# A nanobody on the helices of a hemerythrin-like protein

The starting design was a nanobody of 119 residues, modelled against a helical surface of a hemerythrin-like domain-containing protein from Oxalobacteraceae. All structures and binding effects described here were predicted by computation, and none was measured in a laboratory.

Target sequence: MHTDDAVQRARLTALGRALRDLHKQLIHIESQYFGAVGSPLELLQLVTNHPNFAWLQKLSGLMTQMDERLDDEEPVTAEDAVTYRRAIESLIGPSEQGDLEFRAKYNAMLHDGPELVMAHGAVRKQLSEIVAIGDPA

Starting nanobody: DVQLVESGGGLVQAGGSLRLSCAASGFTFSKVDMYWGRQAPGKGREWVSGIFVKNGEIAYASSVKGRFTISRDNAKNTLYLQMNNLKPEDTALYYCAKARPDYPFLVYWGQGTQVTVSS

A model of the two together, with the target as the first chain:
């Protein structure tokens, strides 16, 4: 597997797109408990500050970091991409080790959310494309 | 690189006015939704006002409506917040922010400028 900057950027870009779809589904599910939200600014206020959304900030934080990394001109290495893969897998699996608090909330939503299951699968597909130096292709 | 640099904060007595500026660079300013947010000590970050590319739509938090005015100057790549009739509860670090164009829940923040309103 060739590990040049362009390949790694393409992989993180595709992962970022899948993560935004996943995050959107999580926001949608959490927001259902608040009824109709009158404006985009009100929804943004809720997502930013309400305790029910606080757990999601671990995911959105990684997404923001990845976007900022992709806006940086410093070349992206395979190890950079693997670091993001491992951080995301800590939150959503499948590894046994990870963020148990996030996973408890996340997995509960997966069991009852068919749209979320599809978004989860799309993220897992993109994660599988990211390989460490020396990993089989 | 995206940069958002706020200025115009300071110490002001209640009832006074301040005008905040946010100098933006590294993106096409006229095509991006822009926001002001603030964070008071010991509290979470609060959205204050937004100005949207589509139709120039403007929104305000209820706590500042009628006192604050958001505007943008696309020729100068600058976002403004005119703050009138300031109150001690307006004391906060004020942040300029831009949304990601295709996903508004990812937001890029400036460093902030301090506004302190004394009674």
């Amino acid at each position: 597997m060739h590990t040049d900057d362009a390949v790694q950027r393409a992989r993180l870009t595709a992962l970022g797109r899948a993560l935004r779809d996943l995050h959107k589904q999580l926001i949608h599910i959490e927001s259902q408990y608040f009824g109709a939200v009158g404006s985009p600014l009100e929804l943004l206020q809720l997502v930013t500050n309400h305790p029910n959304f606080a757990w999601l900030q671990k995911l959105s934080g990684l997404m923001t970091q990845m976007d900022e990394r992709l806006d940086d001109e410093e070349p992206v290495t395979a190890e950079d991409a693997v670091t993001y893969r491992r951080a995301i897998e800590s939150l959503i699996g499948p590894s046994e080790q990870g963020d148990l608090e996030f996973r408890a909330k996340y997995n509960a939503m997966l069991h009852d959310g068919p749209e979320l299951v599809m978004a989860h699968g799309a993220v897992r597909k993109q994660l599988s494309e990211i390989v460490a130096i020396g990993d089989p292709a | 690189d995206v940069q958002l640099v706020e200025s115009g904060g300071g110490l002001v007595q209640a009832g006074g006015s301040l005008r905040l500026s946010c100098a933006a660079s590294g993106f096409t300013f006229s095509k991006v939704d822009m926001y002001w947010g603030r964070q008071a000590p010991g509290k979470g970050r609060e959205w204050v006002s937004g100005i949207f590319v589509k139709n120039g739509e403007i929104a305000y938090a209820s706590s500042v409506k009628g006192r604050f005015t958001i505007s943008r100057d696309n020729a100068k790549n600058t976002l403004y917040l005119q703050m009138n009739n300031l109150k001690p509860e307006d004391t906060a670090l004020y942040y300029c922010a831009k949304a990601r164009p295709d996903y508004p829940f990812l937001v890029y923040w400036g460093q902030g400028t301090q506004v302190t309103v004394s009674s």

Residues are numbered sequentially along each chain, without an antibody numbering scheme.

The nanobody engaged the target with its framework as well as its three binding loops, CDR1 to CDR3. Framework residue Trp47 lay against the target's Leu41, Leu44, Gln45 and Thr48, while nearby Arg45 made a backbone hydrogen bond to target Asn49. Tyr35 of CDR1 touched target Leu44, and Ala59 of CDR2 touched target Leu41.

CDR3 supplied the rest. Its Phe105 sat on a hydrophobic patch formed by target Ile27, Leu43, Leu44 and Val47, and its Leu106 met target Ser60 and Met63. The loop's Arg100, Tyr103 and Tyr108 faced a more polar region, which ran from the target's basic Arg20 and Lys24 to its acidic Asp67 and Glu68. Each mutant was made from, and compared with, the best design up to that point, called the reference.

## Contacts with target Leu44 and Asp67

The first mutant combined Y35F and R100M. Tyr35 had rested on target Leu44, while Arg100 had formed a salt bridge with target Asp67 and lain against the like-charged target Arg20. The predicted consequence for complex formation was essentially no difference, and the starting design remained the reference.

Phe35 kept the leucine contact. Met100 still touched target Asp67, but both the salt bridge and the contact with target Arg20 were gone, and the binder's Asp1 came near the like charge of target Asp72. The hydroxyl of Tyr35 may have been dispensable, and at position 100 a lost attraction may have been offset by a lost repulsion.

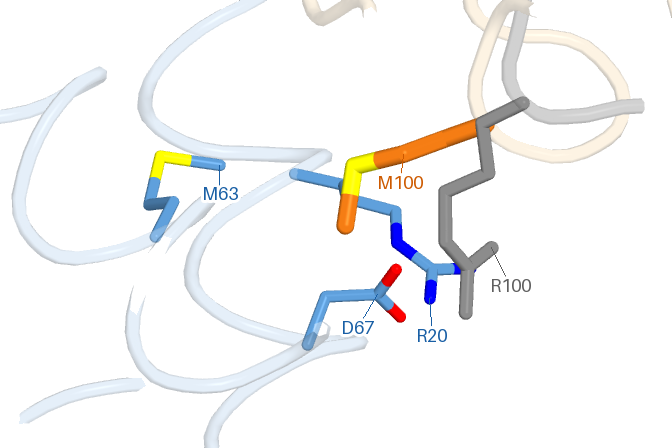
The R100M substitution is shown beside target Arg20, Met63 and Asp67, with the old side chain in gray, the new one in orange and the target's residues in blue. Only one of the repeated predictions is pictured each time, with dashes for its possible hydrogen bonds; the text counts only contacts that most of the models share.

## CDR2 beside target Pro40 and Leu41

F52Y added a hydroxyl to a CDR2 phenylalanine that had made no lasting contact with the target. The mutant was predicted to be affinity-enhancing, and it became the reference. Tyr52 now lay against target Leu41. The slightly longer, more polar side chain probably helped the loop settle at the edge of the hydrophobic surface.

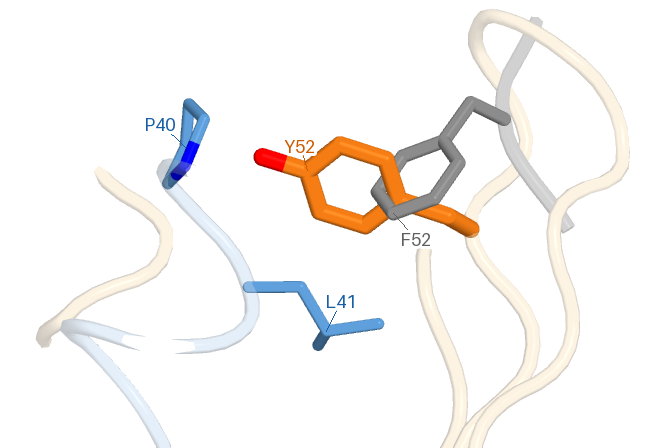
The F52Y substitution is shown with target Pro40 and Leu41.

Y52W and E57Q then replaced two CDR2 residues that both touched target Leu41 in the new reference. Judged against that reference, the mutant's modelled hold on the target was far looser, and Tyr52 and Glu57 were retained.

Trp52 reached target Pro40 as well as Leu41, and Gln57 moved onto that proline, but the nanobody shifted. Trp47 lost a backbone hydrogen bond to target Asn49, Leu106 left target Thr64, and Tyr108 no longer pressed against target Asp67. Accommodating the larger ring may have cost these distant contacts, although its effect could not be separated from the loss of charge at position 57.

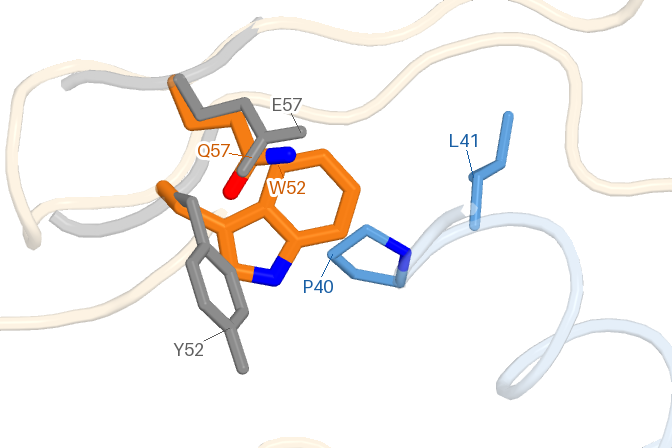
Y52W and E57Q are shown near target Pro40 and Leu41, with the old binder laid onto the new pose.

## CDR3 and CDR1 across the helical face

Y103R and L106Q were introduced together in CDR3. Tyr103 had lain along target Arg20, His23 and Lys24, hydrogen bonding to the histidine and to the lysine's backbone. Leu106 had touched target Ser60, Met63 and Thr64. Under these substitutions the predicted affinity moved sharply downward, and neither was kept.

The mutant could not be placed reliably on the target. Arginine at position 103 would have brought positive charge to an already basic site, and glutamine at 106 would have offered the target's methionine a less hydrophobic partner. Either could have contributed.

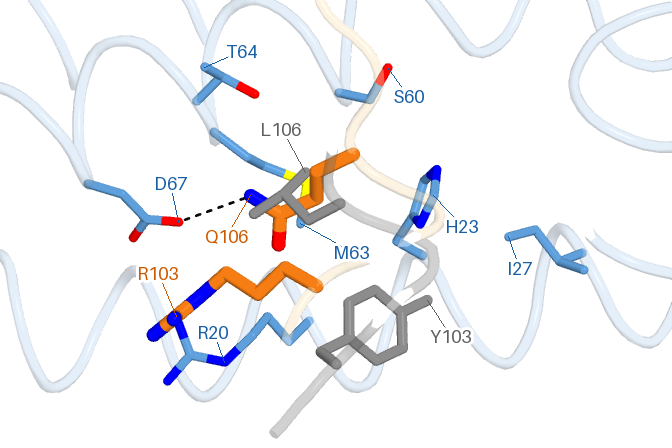
Y103R and L106Q are shown with target Arg20, His23, Ile27, Ser60, Met63, Thr64 and Asp67.

Another mutant paired Y35E with R100G, replacing the ring on target Leu44 and the arginine that bridged to target Asp67 beside Arg20. It was expected to bind far more weakly than the reference and was set aside.

No dependable binding geometry emerged. A carboxylate is costly to bury against a leucine, while glycine would have removed the salt bridge and loosened CDR3, so both substitutions were plausible causes.

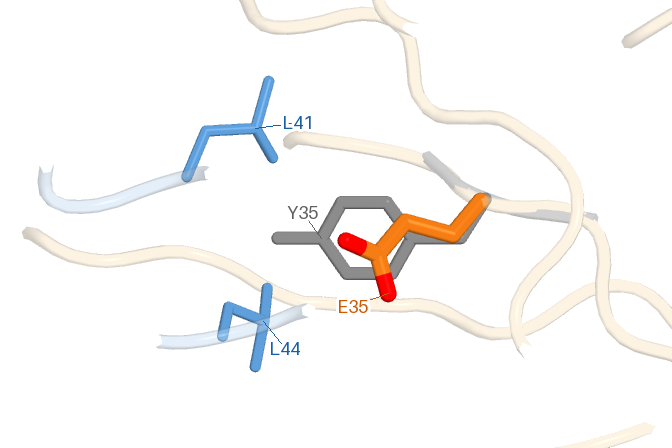
Y35E is shown near target Leu41 and Leu44, with the mutant laid onto the earlier design's pose.

P101G and Y103D altered a proline with no persistent target contact and the tyrosine that lay along target Arg20, His23 and Lys24. The computed consequence for complex formation was a large gain. This mutant, which also carried Tyr52, became the reference.

Asp103 touched the same target residues as the tyrosine and kept the hydrogen bond to His23, while Gly101 grazed target Arg20. The framework also adjusted. Arg45 gained backbone hydrogen bonds to target Gln45 and Asn49, and Trp47 traded its backbone bond to target Asn49 for one to Gln45, losing its packing against target Thr48. Glu57 moved off target Leu41.

A negative side chain probably suited the basic patch, and glycine may have let the loop adopt a shape that proline forbade. Neither substitution was tested alone, so the gain belonged to the pair.

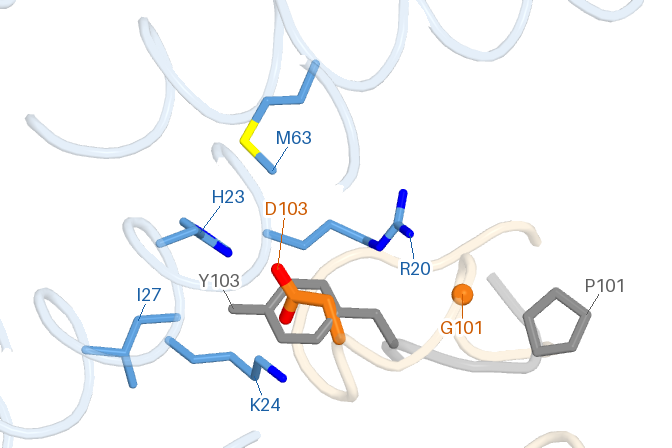
Y103D and P101G are shown with target Arg20, His23, Lys24, Ile27 and Met63.

R100H changed an arginine that now formed salt bridges with target Asp67 and Glu68. The substitution was predicted to be affinity-lowering, and Arg100 stayed.

His100 touched target Asp67 and hydrogen bonded to it, but neither salt bridge survived. The shorter, mostly neutral histidine presumably served the acidic pair less well. Methionine had been tolerated earlier alongside Y35F, but in a design where the arginine lay near target Arg20 and had no bridge to Glu68, so there may have been less to lose.

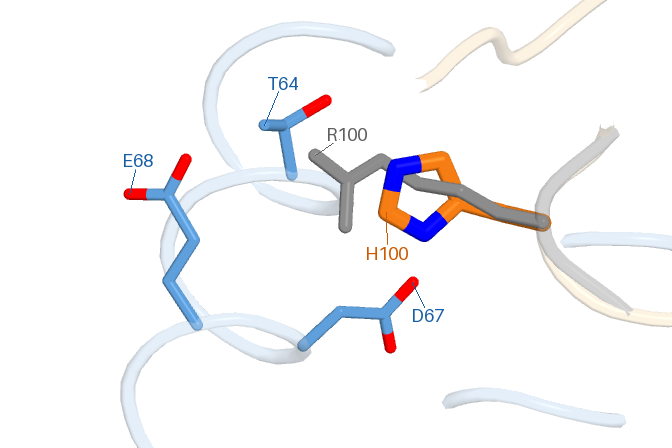
The R100H substitution is shown with target Thr64, Asp67 and Glu68.

G101D and D103F replaced the glycine that grazed target Arg20 and the aspartate that met target Arg20, His23 and Lys24. Compared with the reference, the mutant's predicted hold was much looser, and it was not carried forward.

Its position on the target was uncertain. Because the loop's net charge was unchanged, the result suggested that charge alone was insufficient. Phe103 could not hydrogen bond to the target's histidine through its side chain, and Asp101 may have restricted a turn that glycine allowed.

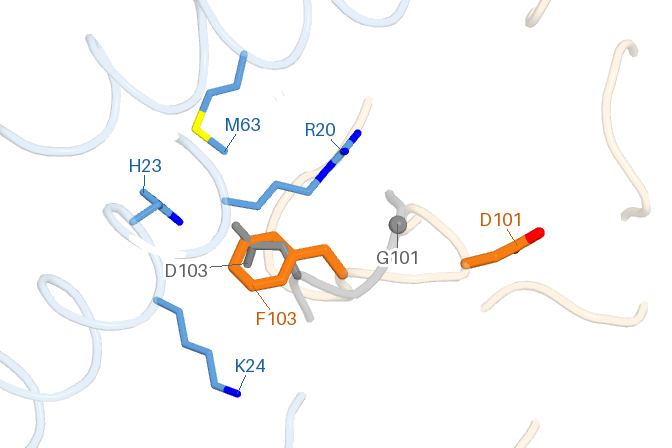
D103F and G101D are shown with target Arg20, His23, Lys24 and Met63.

## The hydrophobic surface and its polar borders

Y35V, made alone, put a small branched side chain in place of the ring on target Leu44. Under this substitution the computed affinity fell steeply, and Tyr35 was retained.

No well-defined complex was obtained. Valine is hydrophobic but probably too short to fill the ring's space. Together with the earlier tolerance of phenylalanine, this pointed to a need for aromatic size and shape at position 35.

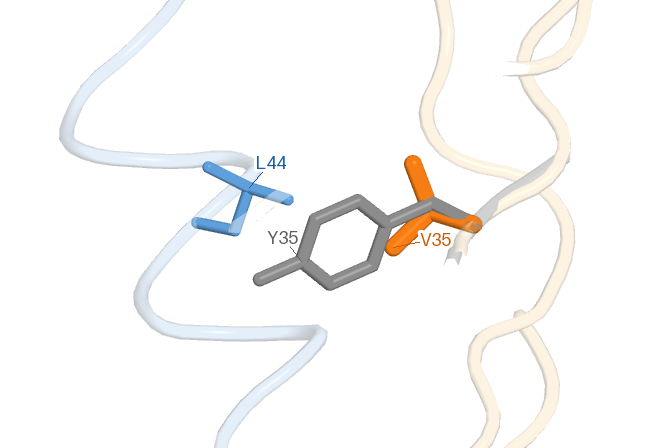
Y35V is shown beside target Leu44, with the mutant superimposed on the earlier design's pose.

E57M was next combined with D102Y. Glu57 had only brushed target Pro40. Asp102, although near the like-charged target Asp21, had formed salt bridges with target Arg20 and Lys24 and a backbone hydrogen bond to that lysine. The mutant was expected to bind much more weakly, and the reference stood.

The prediction settled on no clear arrangement. Loss of the Asp102 salt bridges was the readiest explanation, though a contribution from Met57 could not be excluded.

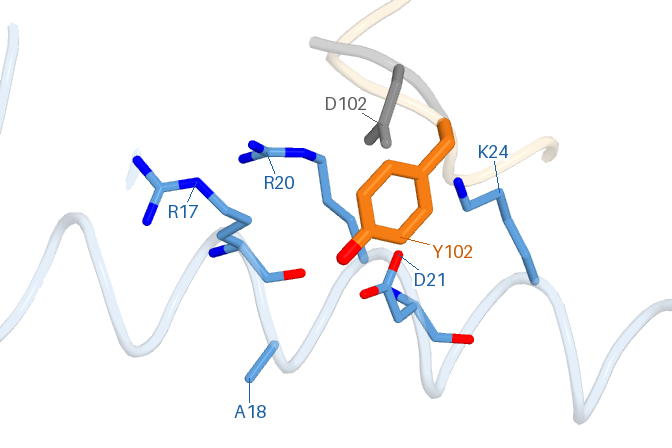
D102Y is shown with target Arg17, Ala18, Arg20, Asp21 and Lys24, with the mutant laid onto the earlier design's pose.

Y35I and L106D changed the tyrosine on target Leu44 and the leucine on target Ser60 and Met63. Their predicted effect on complex formation was a large loss, and both were discarded.

The new contacts could not be assigned with confidence. Isoleucine probably shared valine's shortcomings as a replacement for the ring, and aspartate would have set a charge against the target's methionine.

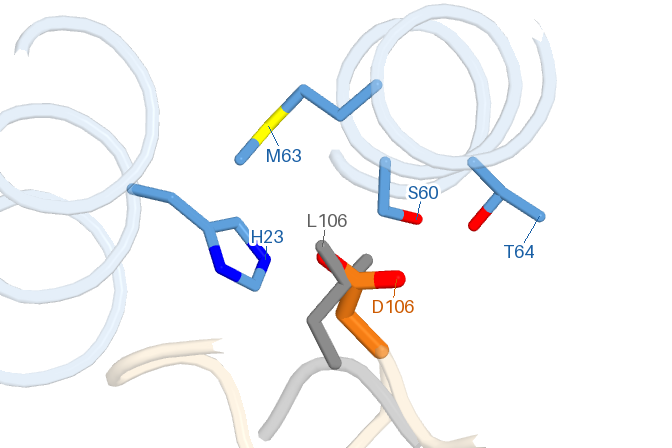
L106D is shown with target His23, Ser60, Met63 and Thr64, with the mutant placed in the earlier design's pose.

E57S and V107A shortened two side chains that had made only glancing contact, Glu57 with target Pro40 and Val107 with target Leu44. The mutant was predicted to be strongly affinity-lowering and was not kept.

It had no reliable bound orientation, which such slight contacts did not explain. One or both residues may have supported the nanobody's own loops.

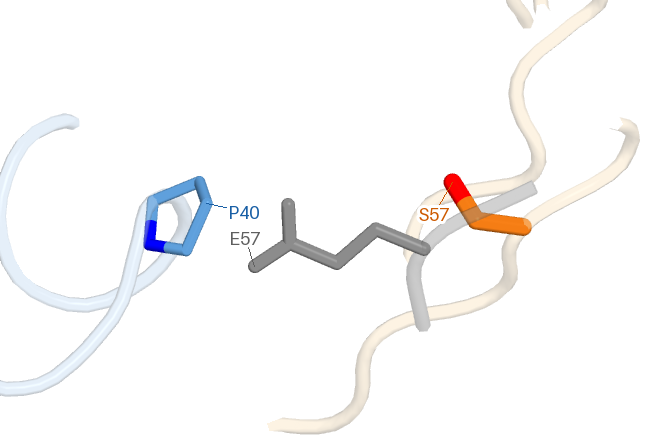
The E57S substitution is shown beside target Pro40.

D102W and F105Y replaced the aspartate bridging target Arg20 and Lys24 and the phenylalanine seated on target Ile27, Leu43, Leu44 and Val47. Against the reference, the modelled hold was far looser, so both original residues stayed.

No trustworthy complex resulted. Tryptophan could not reproduce the salt bridges, and tyrosine may have pushed a hydroxyl into nonpolar surroundings. Their shares of the loss remained unknown.

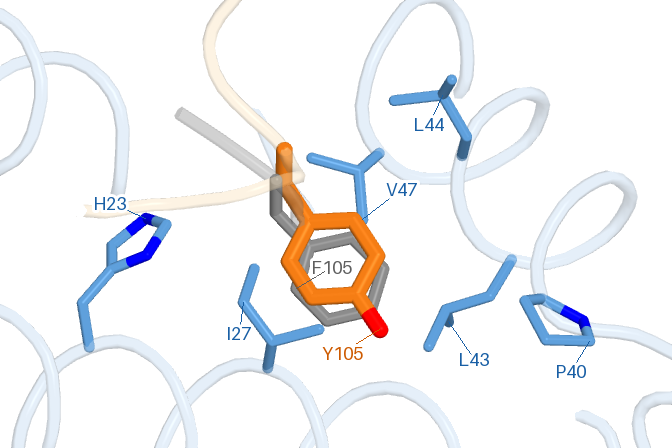
F105Y is shown with target His23, Ile27, Pro40, Leu43, Leu44 and Val47.

## Loop positions around the contact surface

V32A trimmed a CDR1 residue that had no sustained contact with the target. The predicted affinity moved far downward, and Val32 was retained.

The mutant found no convincing placement, and the target contacts offered no reason. The valine may have helped to hold CDR1 in shape.

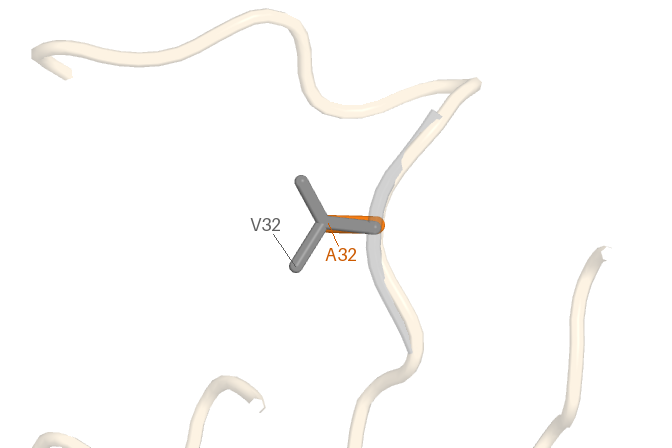
V32A is shown with the mutant laid onto the earlier design's pose, where no target residue is close enough to be drawn.

E57T and A99S changed the glutamate that skimmed target Pro40 and a CDR3 alanine with no regular target partner. This mutant was expected to bind far more weakly than the reference, which remained in place.

Neither new side chain held a contact with the target, but the CDR3 contacts changed. Arg100 lost its salt bridge to target Glu68 and came against the like-charged target Arg20, which Leu106 now also touched. Asp102 lost its bridge to target Lys24. The substitutions probably acted indirectly by disturbing these charge pairs.

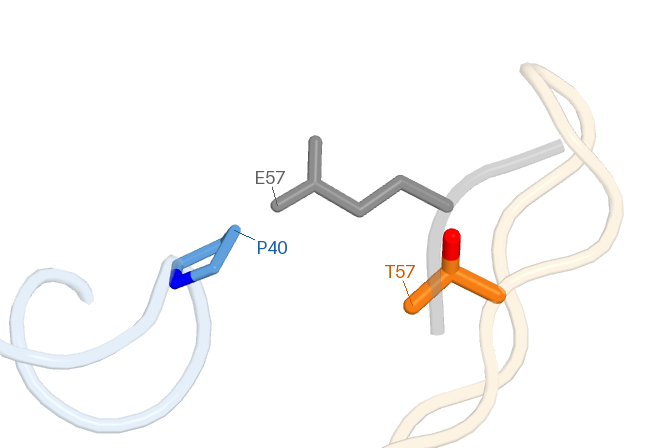
The E57T substitution is shown beside target Pro40.

## The interface as a whole

The best design carried F52Y, P101G and Y103D. It was predicted to bind far better than the starting nanobody, and its interface was modelled with confidence. In this complex Tyr52 rested on target Pro40 and hydrogen bonded to the backbone of target Leu41.

Final nanobody: DVQLVESGGGLVQAGGSLRLSCAASGFTFSKVDMYWGRQAPGKGREWVSGIYVKNGEIAYASSVKGRFTISRDNAKNTLYLQMNNLKPEDTALYYCAKARGDDPFLVYWGQGTQVTVSS

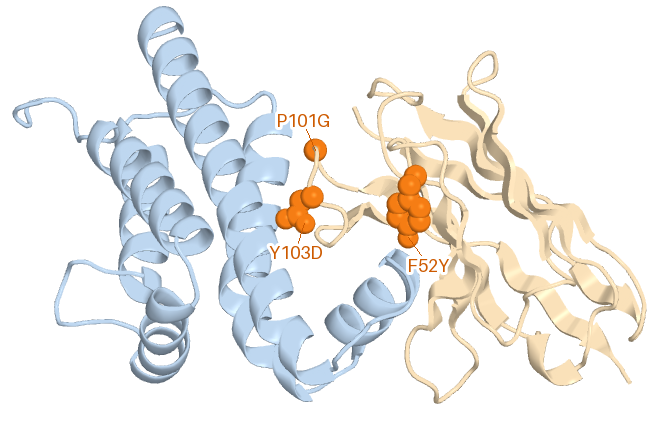
The whole final complex is shown with the target in pale blue, the binder in pale orange and the side chains that differ from the start as orange spheres.

The predictions favored a binder that covered the target's hydrophobic surface around Leu41 and Leu44 with aromatic side chains: a ring at position 35, Trp47, Phe105 and, at the edge, Tyr52. Leu106 provided a nonpolar partner for target Met63. Single substitutions supported the choices at positions 35 and 52, whereas the others rested on modelled contacts or paired substitutions.

Across the polar region, the predictions favored well-placed opposite charges, with Asp102 and Asp103 facing target Arg20, His23 and Lys24, Arg100 reaching target Asp67 and Glu68, and a flexible Gly101 between them. They disfavored mutants that removed these acids, put a positive charge at 103, placed polar groups at 105 or 106, or enlarged position 52 to tryptophan. They also favored leaving the binder's Val32, Glu57, Ala99 and Val107 alone, since mutants involving them fared much worse even though these residues had little or no contact with the target.